Designing a minibinder for a bacterial polymerase beta nucleotidyltransferase domain-containing protein

The target is a polymerase beta nucleotidyltransferase domain-containing protein from bacteria.

Target sequence: MRLEEVKAKITPVLQQSGVEYAGVFGSLARGQDRPDSDVDLLVRFQELPGLFGYIRLERRLSEVLGKKVDLATEESLHPMIKGNVLSELKPVYEK

Starting binder sequence: SAEEEFKNALHDLLEFALRKLLKNARRLGEYQGPILSPRATRRRVRSFRRKSRALIARIRRLLRGDRRLLDEREVMEIVAEAERIIQQ

A model of the two together, with the target as the first chain:
């Protein structure tokens, strides 16, 4: 999956979801993704959703991309990997 | 029914917690380079793996069971514990 496709498909969803930034990390950001790979997406919220709002957003993003999305925030990443994730981010949405 | 919908929501929360624990465990394996070597760092990784393994087993047992028997307090405790484990 190409980053341009990700940008195009997620932008309408994120504009309605209190998200100010989204970046891809993981295998897709490293150009190592396979057809069955998850899309790892880090988001920064302007307005925090509740837990069910977060789950609904993740499901909605998976639907529009036609692939499983793992939605992360900096706070949901284990501290030991956070720096590596941030260093490889590829931006796909900025409000 | 409303009760069935509520039990389905509790089941969704368990699946969500399971996915986040498994994904963080996988990411620790993918991102761990030889540079994660200070003793305190290794201790934190071992603690995460130990605690997450126990909680994953508990979640899997609940997901294999009858979702009509899921208890709200237990599910919310599990979600909170998963968050604590990930942030340590």
């Amino acid at each position: 999956m190409r980053l341009e496709e990700v940008k195009a498909k997620i932008t309408p969803v994120l504009q309605q979801s209190g998200v100010e930034y989204a970046g891809v990390f993981g295998s897709l950001a490293r150009g190592q993704d396979r057809p069955d790979s998850d899309v790892d997406l880090l988001v920064r919220f302007q307005e925090l959703p509740g837990l069910f709002g977060y789950i609904r957003l993740e499901r909605r993003l998976s639907e529009v991309l036609g692939k499983k999305v793992d939605l992360a925030t900096e706070e949901s990443l284990h501290p030991m990997i956070k720096g590596n994730v941030l260093s490889e981010l590829k931006p796909v949405y900025e409000k | 029914s409303a009760e069935e919908e509520f039990k389905n929501a509790l089941h969704d929360l368990l699946e969500f917690a399971l996915r986040k624990l498994l994904k963080n465990a996988r990411r620790l394996g993918e991102y761990q380079g030889p540079i994660l070597s200070p003793r305190a760092t290794r201790r934190r990784v071992r603690s995460f793996r130990r605690k997450s393994r126990a909680l994953i087993a508990r979640i899997r047992r609940l997901l294999r069971g009858d979702r009509r028997l899921l208890d709200e307090r237990e599910v919310m405790e599990i979600v909170a514990e998963a968050e604590r484990i990930i942030q340590q």

All structures and outcomes here are computed predictions, plausible but untested by experiment.

1. What does F16I+I86M do to the starting design? The modelled interface deteriorates sharply, so the starting design remains the current lead. On the binder's first helix, Phe16 rests against the target's hydrophobic Leu51, Tyr54 and Ile55, whereas Ile16 leaves that patch and meets Glu58. Position 86, on the third helix, only grazes the target with either side chain. Losing the aromatic ring is the likelier cause, though the changes are not tested separately.

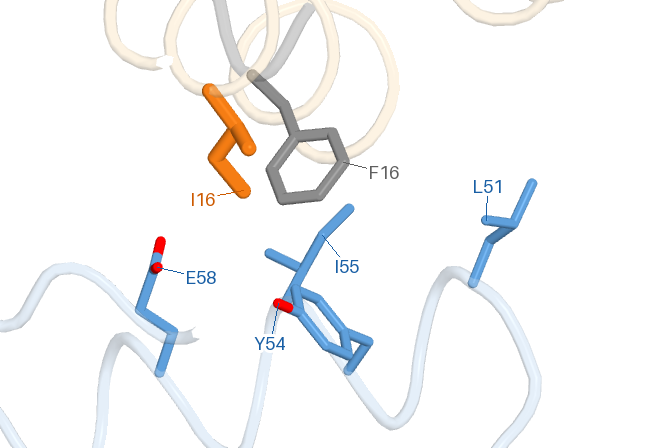
F16I, with the old side chain in gray, the new one in orange, and target residues Leu51, Tyr54, Ile55 and Glu58 in blue. These views use one predicted model apiece and draw its polar contacts as dashes; some don't hold up in repeat predictions, and the text doesn't count them.

2. How does K23N+Y31L fare? Predicted binding is about the same, and neither change is kept. Binder Asn23 trades lysine's salt bridges to target Asp38 and Asp40 for a hydrogen bond to Asp70. Further along the first helix, Leu31 touches target Met80 and Ile81 but lacks tyrosine's hydrogen bonds to Arg30 and Glu88. New links may compensate, with binder Arg26 reaching target Asp40 and binder Asn24 bonding to the backbone of target Ser76.

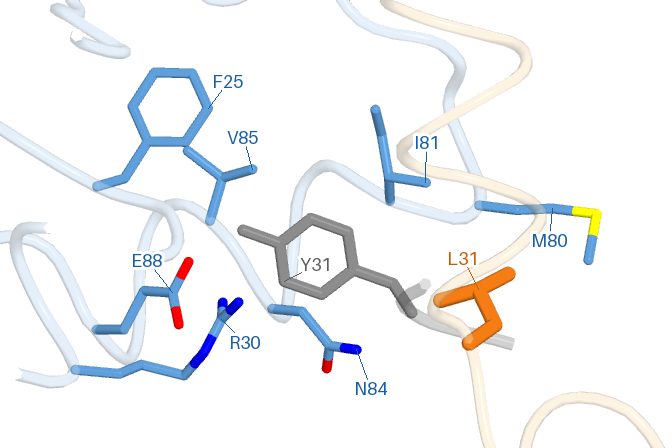
Y31L among target residues including Arg30, Met80, Ile81 and Glu88.

3. What happens with Q32L? The change is computed to be favorable, and this variant becomes the current lead. Gln32, on the binder's first helix, has no lasting contact with the target, while Leu32 settles against target Met80 and Ile81. Binder Val45 also comes into contact with Met80. A nonpolar side chain probably covers this greasy patch better than a polar amide can.

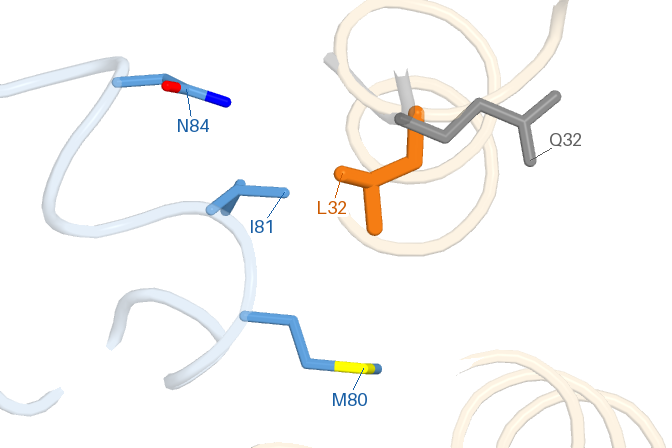
Q32L beside target Met80, Ile81 and Asn84.

4. What is the effect of K20I+Y31K? The pair is predicted to diminish binding greatly and is dropped. In the current lead, binder Lys20 forms salt bridges with target Glu58 and Asp70 and a hydrogen bond to the Leu71 backbone, while binder Tyr31 lies against target Ile81, Asn84, Val85 and Glu88. The variant cannot be placed reliably on the target, so its contacts are unknown and neither change can be singled out.

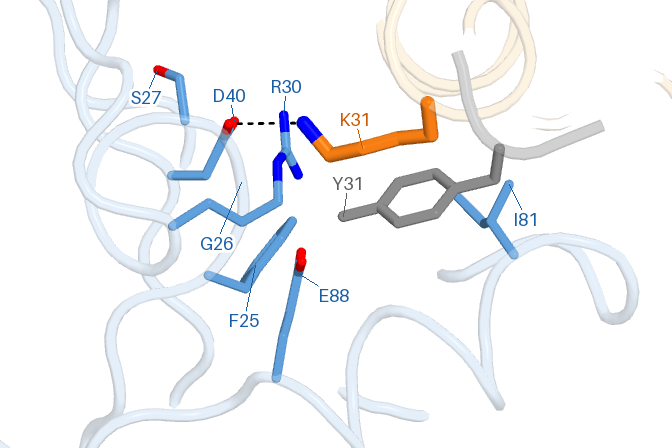
Y31K with target residues including Phe25, Arg30, Ile81 and Glu88.

5. How does the design respond to R27K? The modelled interface deteriorates, so arginine stays. On the binder's first helix, both side chains lie against target Phe25 and Ile81 and pair with Asp40, but only arginine also reaches Asp70. Binder Arg26 picks up that aspartate, yet binder Lys20 and Lys23 lose their respective bridges to target Asp70 and Asp38. Charge alone seems insufficient here, perhaps because arginine's broad guanidinium group is better at spanning neighboring carboxylates.

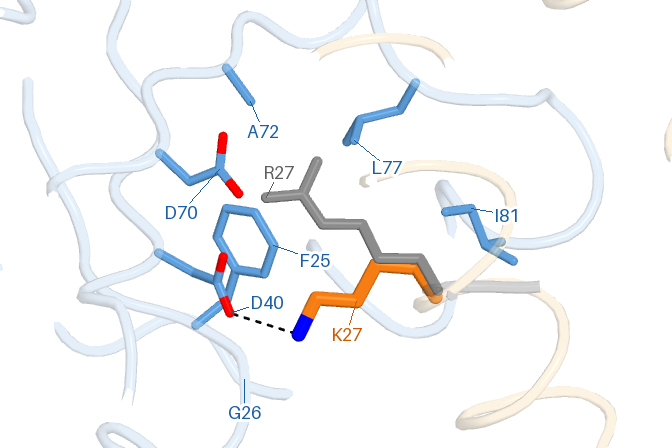
R27K with target residues including Phe25, Asp40, Asp70 and Ile81.

6. What comes of F16Y+K23G? The pair is computed to be neutral and is not carried forward. Binder Tyr16 covers target Leu51, Tyr54 and Ile55 as phenylalanine does, which suggests that either ring serves. Binder Gly23 gives up the salt bridges to target Asp38 and Asp40. That loss may be offset by new bridges from binder Arg26 to target Asp40 and from binder Glu15 to target Arg59.

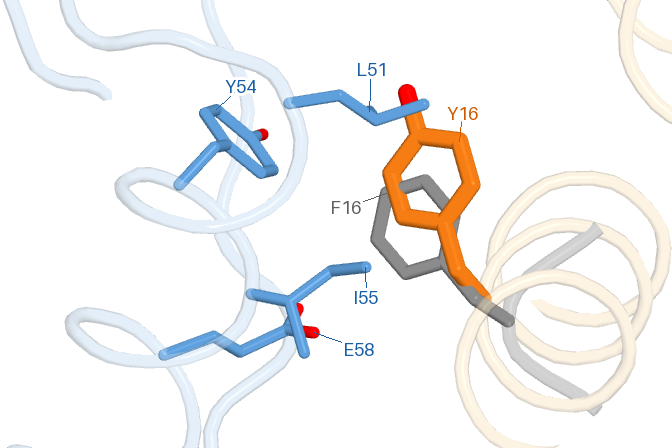
F16Y beside target Leu51, Tyr54, Ile55 and Glu58.

7. Where does E30L+Y31I take the design? This variant is computed to be unfavorable, and the current lead stands. Binder Leu30 cannot form glutamate's salt bridge to target Arg30. Binder Ile31 abandons target Asn84, Val85 and Glu88 and sits against Met80 and Ile81, both of which binder Leu32 now loses. Isoleucine may be competing with its neighbor for one patch, though the missing salt bridge could matter too.

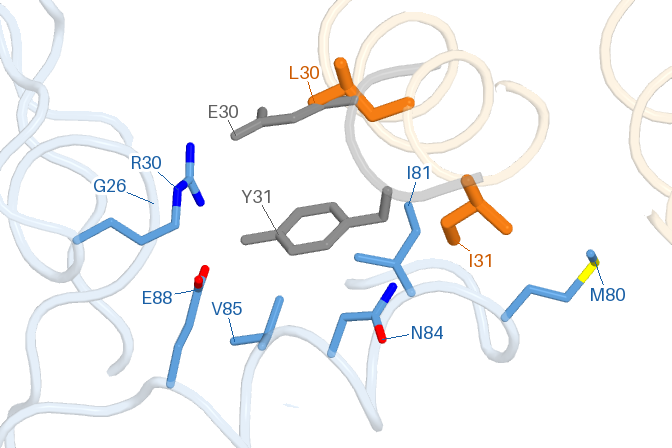
E30L+Y31I with target residues including Arg30, Met80, Ile81 and Glu88.

8. What does Y31H do on its own? It is predicted to diminish binding, so tyrosine is retained. Binder His31 keeps contact with target Asn84 but loses Ile81, Val85 and the hydrogen bond to Glu88, and binder Leu32 slips off Ile81. The smaller, more polar ring probably covers this surface less well. The hydrogen bond is unlikely to be the whole explanation, since leucine is tolerated here alongside K23N.

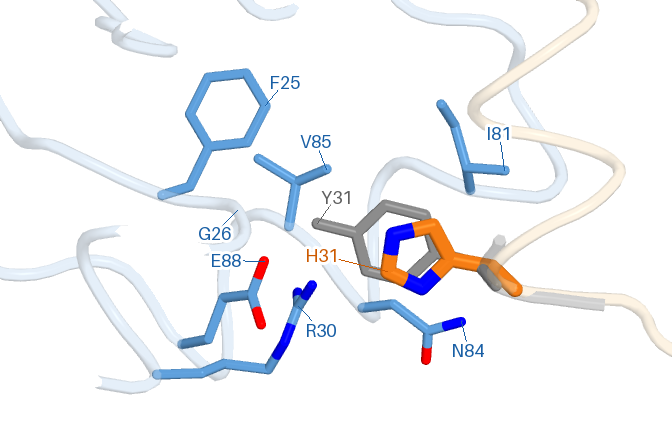
Y31H with target residues including Ile81, Asn84, Val85 and Glu88.

9. How does N8R compare with the current lead? The modelled interface is essentially unchanged, and the variant is set aside. Position 8, early in the binder's first helix, makes no persistent contact as asparagine or arginine, so the added charge appears to find no partner on the target.

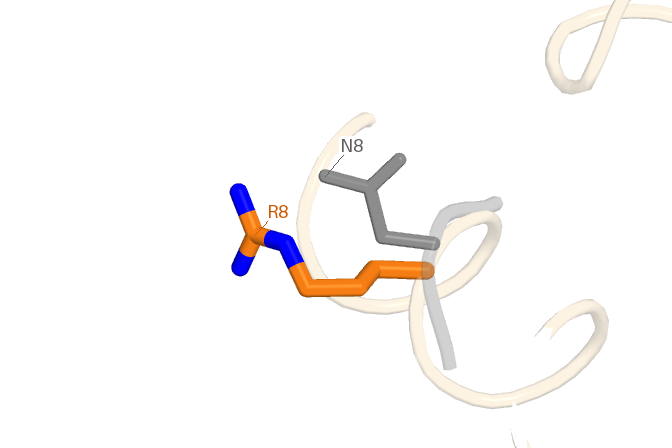
N8R, with no target residue near enough to draw.

10. What follows from L32I? Predicted binding holds level, and Leu32 stays. Binder Ile32 meets the same target residues, Met80 and Ile81, while binder Tyr31 adds a hydrogen bond to target Arg30 without evident benefit. Hydrophobic character seems to matter more at position 32 than where the side chain branches.

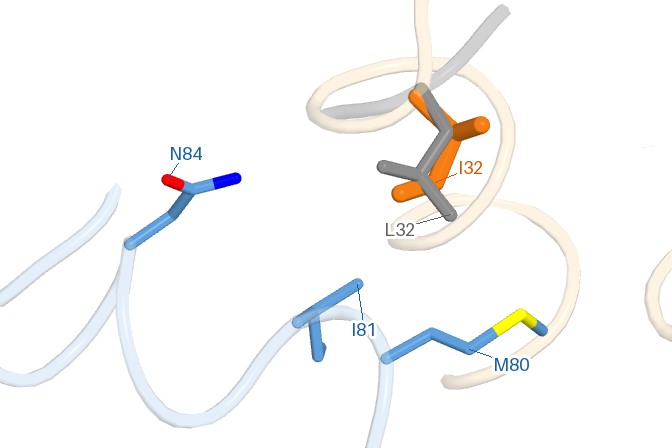
L32I beside target Met80, Ile81 and Asn84.

11. How does N24Y+R27L turn out? It is computed to be strongly unfavorable and is discarded. Binder Tyr24 engages target Leu77, His78, Ile81 and the Ser76 backbone, where Asn24 makes only glancing contact. Binder Leu27 still touches target Phe25 and Ile81 but cannot pair with Asp40 or Asp70, and binder Lys20 and Lys23 also lose their bridges to the target's aspartates. Disruption of this charged network is a plausible cause, consistent with R27K, although the bulky tyrosine may contribute.

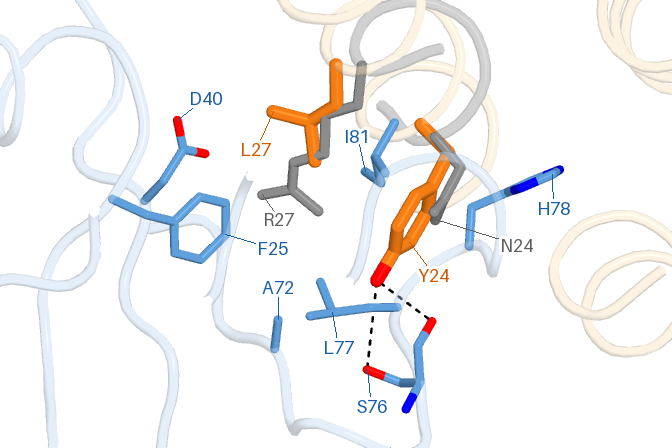
N24Y+R27L with target residues including Phe25, Asp40, Ser76, His78 and Ile81.

12. What about N24T? The modelled interface improves, and the change joins Q32L in the current lead. On the binder's first helix, Asn24 only brushes target Ser76, Leu77 and His78, whereas Thr24 rests against His78. Threonine's methyl group may give a compact fit against the histidine ring, apparently enough to outweigh binder Phe48 losing its contact with that same residue.

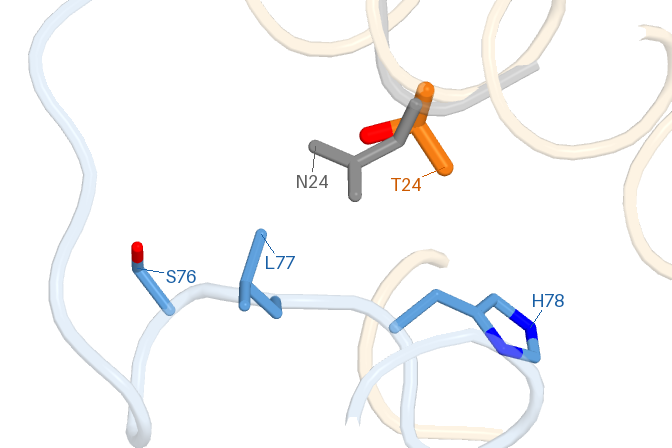
N24T beside target Ser76, Leu77 and His78.

13. What is the result of E83Q? The change is computed to be neutral and is not adopted. Neither Glu83 nor Gln83, on the binder's third helix, engages the target consistently, so removing the negative charge presumably alters little at the interface.

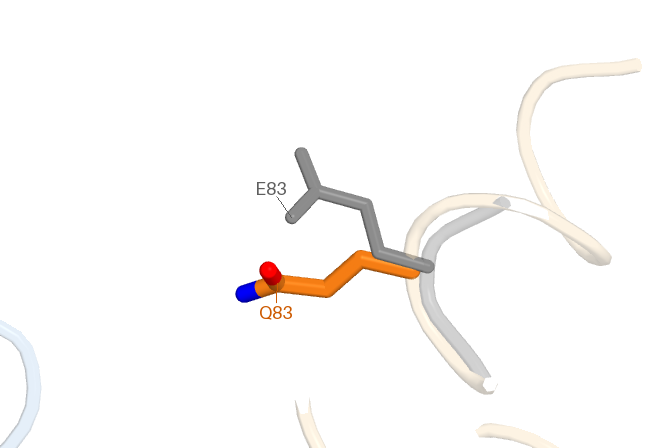
E83Q, with no target residue within drawing range.

14. How does L13A+R44V play out? The pair is predicted to boost binding, and both changes enter the current lead. On the binder's first helix, Leu13 presses against target Leu51 and Phe52, which Ala13 scarcely reaches. On the second, Val44 keeps arginine's contact with target Met80. Meanwhile, binder Met76 and Val79 now meet target Leu51, and binder Phe48 returns to target His78, though binder Leu32 loses target Ile81. Alanine may make room for the third helix, or valine may better suit the nonpolar methionine, but neither change is tested alone.

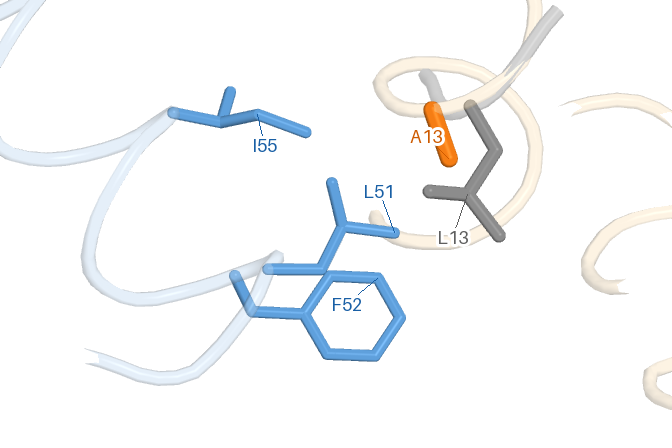
L13A beside target Leu51, Phe52 and Ile55.

15. What does Q88N do? Predicted binding stays about the same, and glutamine remains. The binder's last residue skims target His78 as glutamine and target Pro79 as asparagine. Binder Ile86 loses contact with His78, and binder Gln87 loses its hydrogen bond to the backbone of target Leu77, suggesting that these particular contacts contribute little.

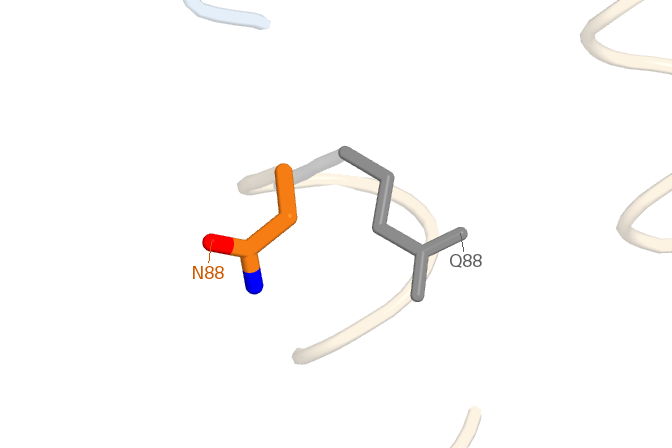
Q88N, with no target residue close enough to show.

16. How does V79W fare? The modelled interface neither improves nor deteriorates appreciably, so valine is kept. Either side chain reaches target Leu51 from the binder's third helix, and in the variant binder Phe16 also touches target Glu58. There seems to be room for tryptophan's large ring but little reward for the added bulk.

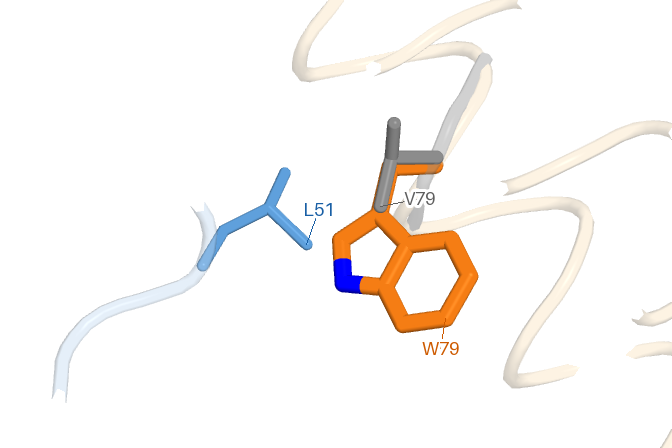
V79W beside target Leu51.

The best design overall carries L13A+N24T+Q32L+R44V. It is predicted to bind far better than the starting design, and its interface is modelled with confidence.

Final binder sequence: SAEEEFKNALHDALEFALRKLLKTARRLGEYLGPILSPRATRRVVRSFRRKSRALIARIRRLLRGDRRLLDEREVMEIVAEAERIIQQ

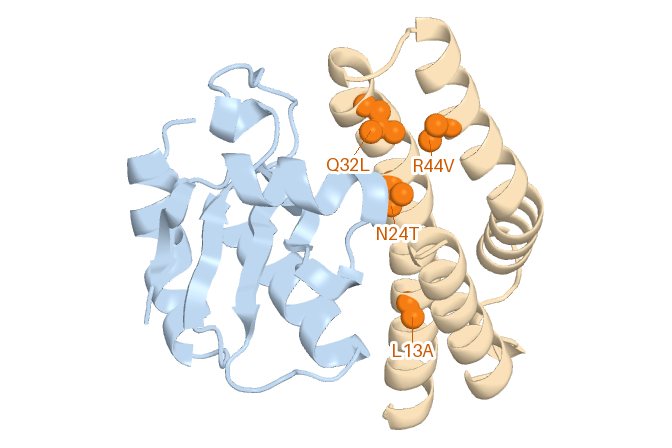
The whole final complex, with the target in pale blue, the binder in pale orange, and side chains that differ from the start as orange spheres.

The predictions favor a binder whose first helix carries most of the interface, with positive charges in the middle and hydrophobic contacts on either side. Binder Arg19, Lys20, Lys23 and Arg27 face the target's acidic Asp38, Asp40, Glu58 and Asp70. Arginine at 27 has the clearest support, since even lysine falls short. Lys20 looks worth keeping, though it is only changed in a pair, while Lys23 appears replaceable when binder Arg26 steps in.

On one side, the predictions favor an aromatic ring at binder position 16, against target Leu51, Tyr54 and Ile55. On the other, they favor threonine at 24 against target His78, leucine or isoleucine at 32 against target Met80, and tyrosine at 31 reaching from target Ile81 to Glu88. Binder Ala13 and Val44 are favored as a pair, so smaller side chains can also help.

The changes to avoid are those that thin the salt bridges around binder Lys20 and Arg27, put histidine at 31 or, on the evidence of paired changes, remove the ring at 16 or put lysine or isoleucine at 31. The changes tried at binder positions 8, 79, 83 and 88 make little predicted difference.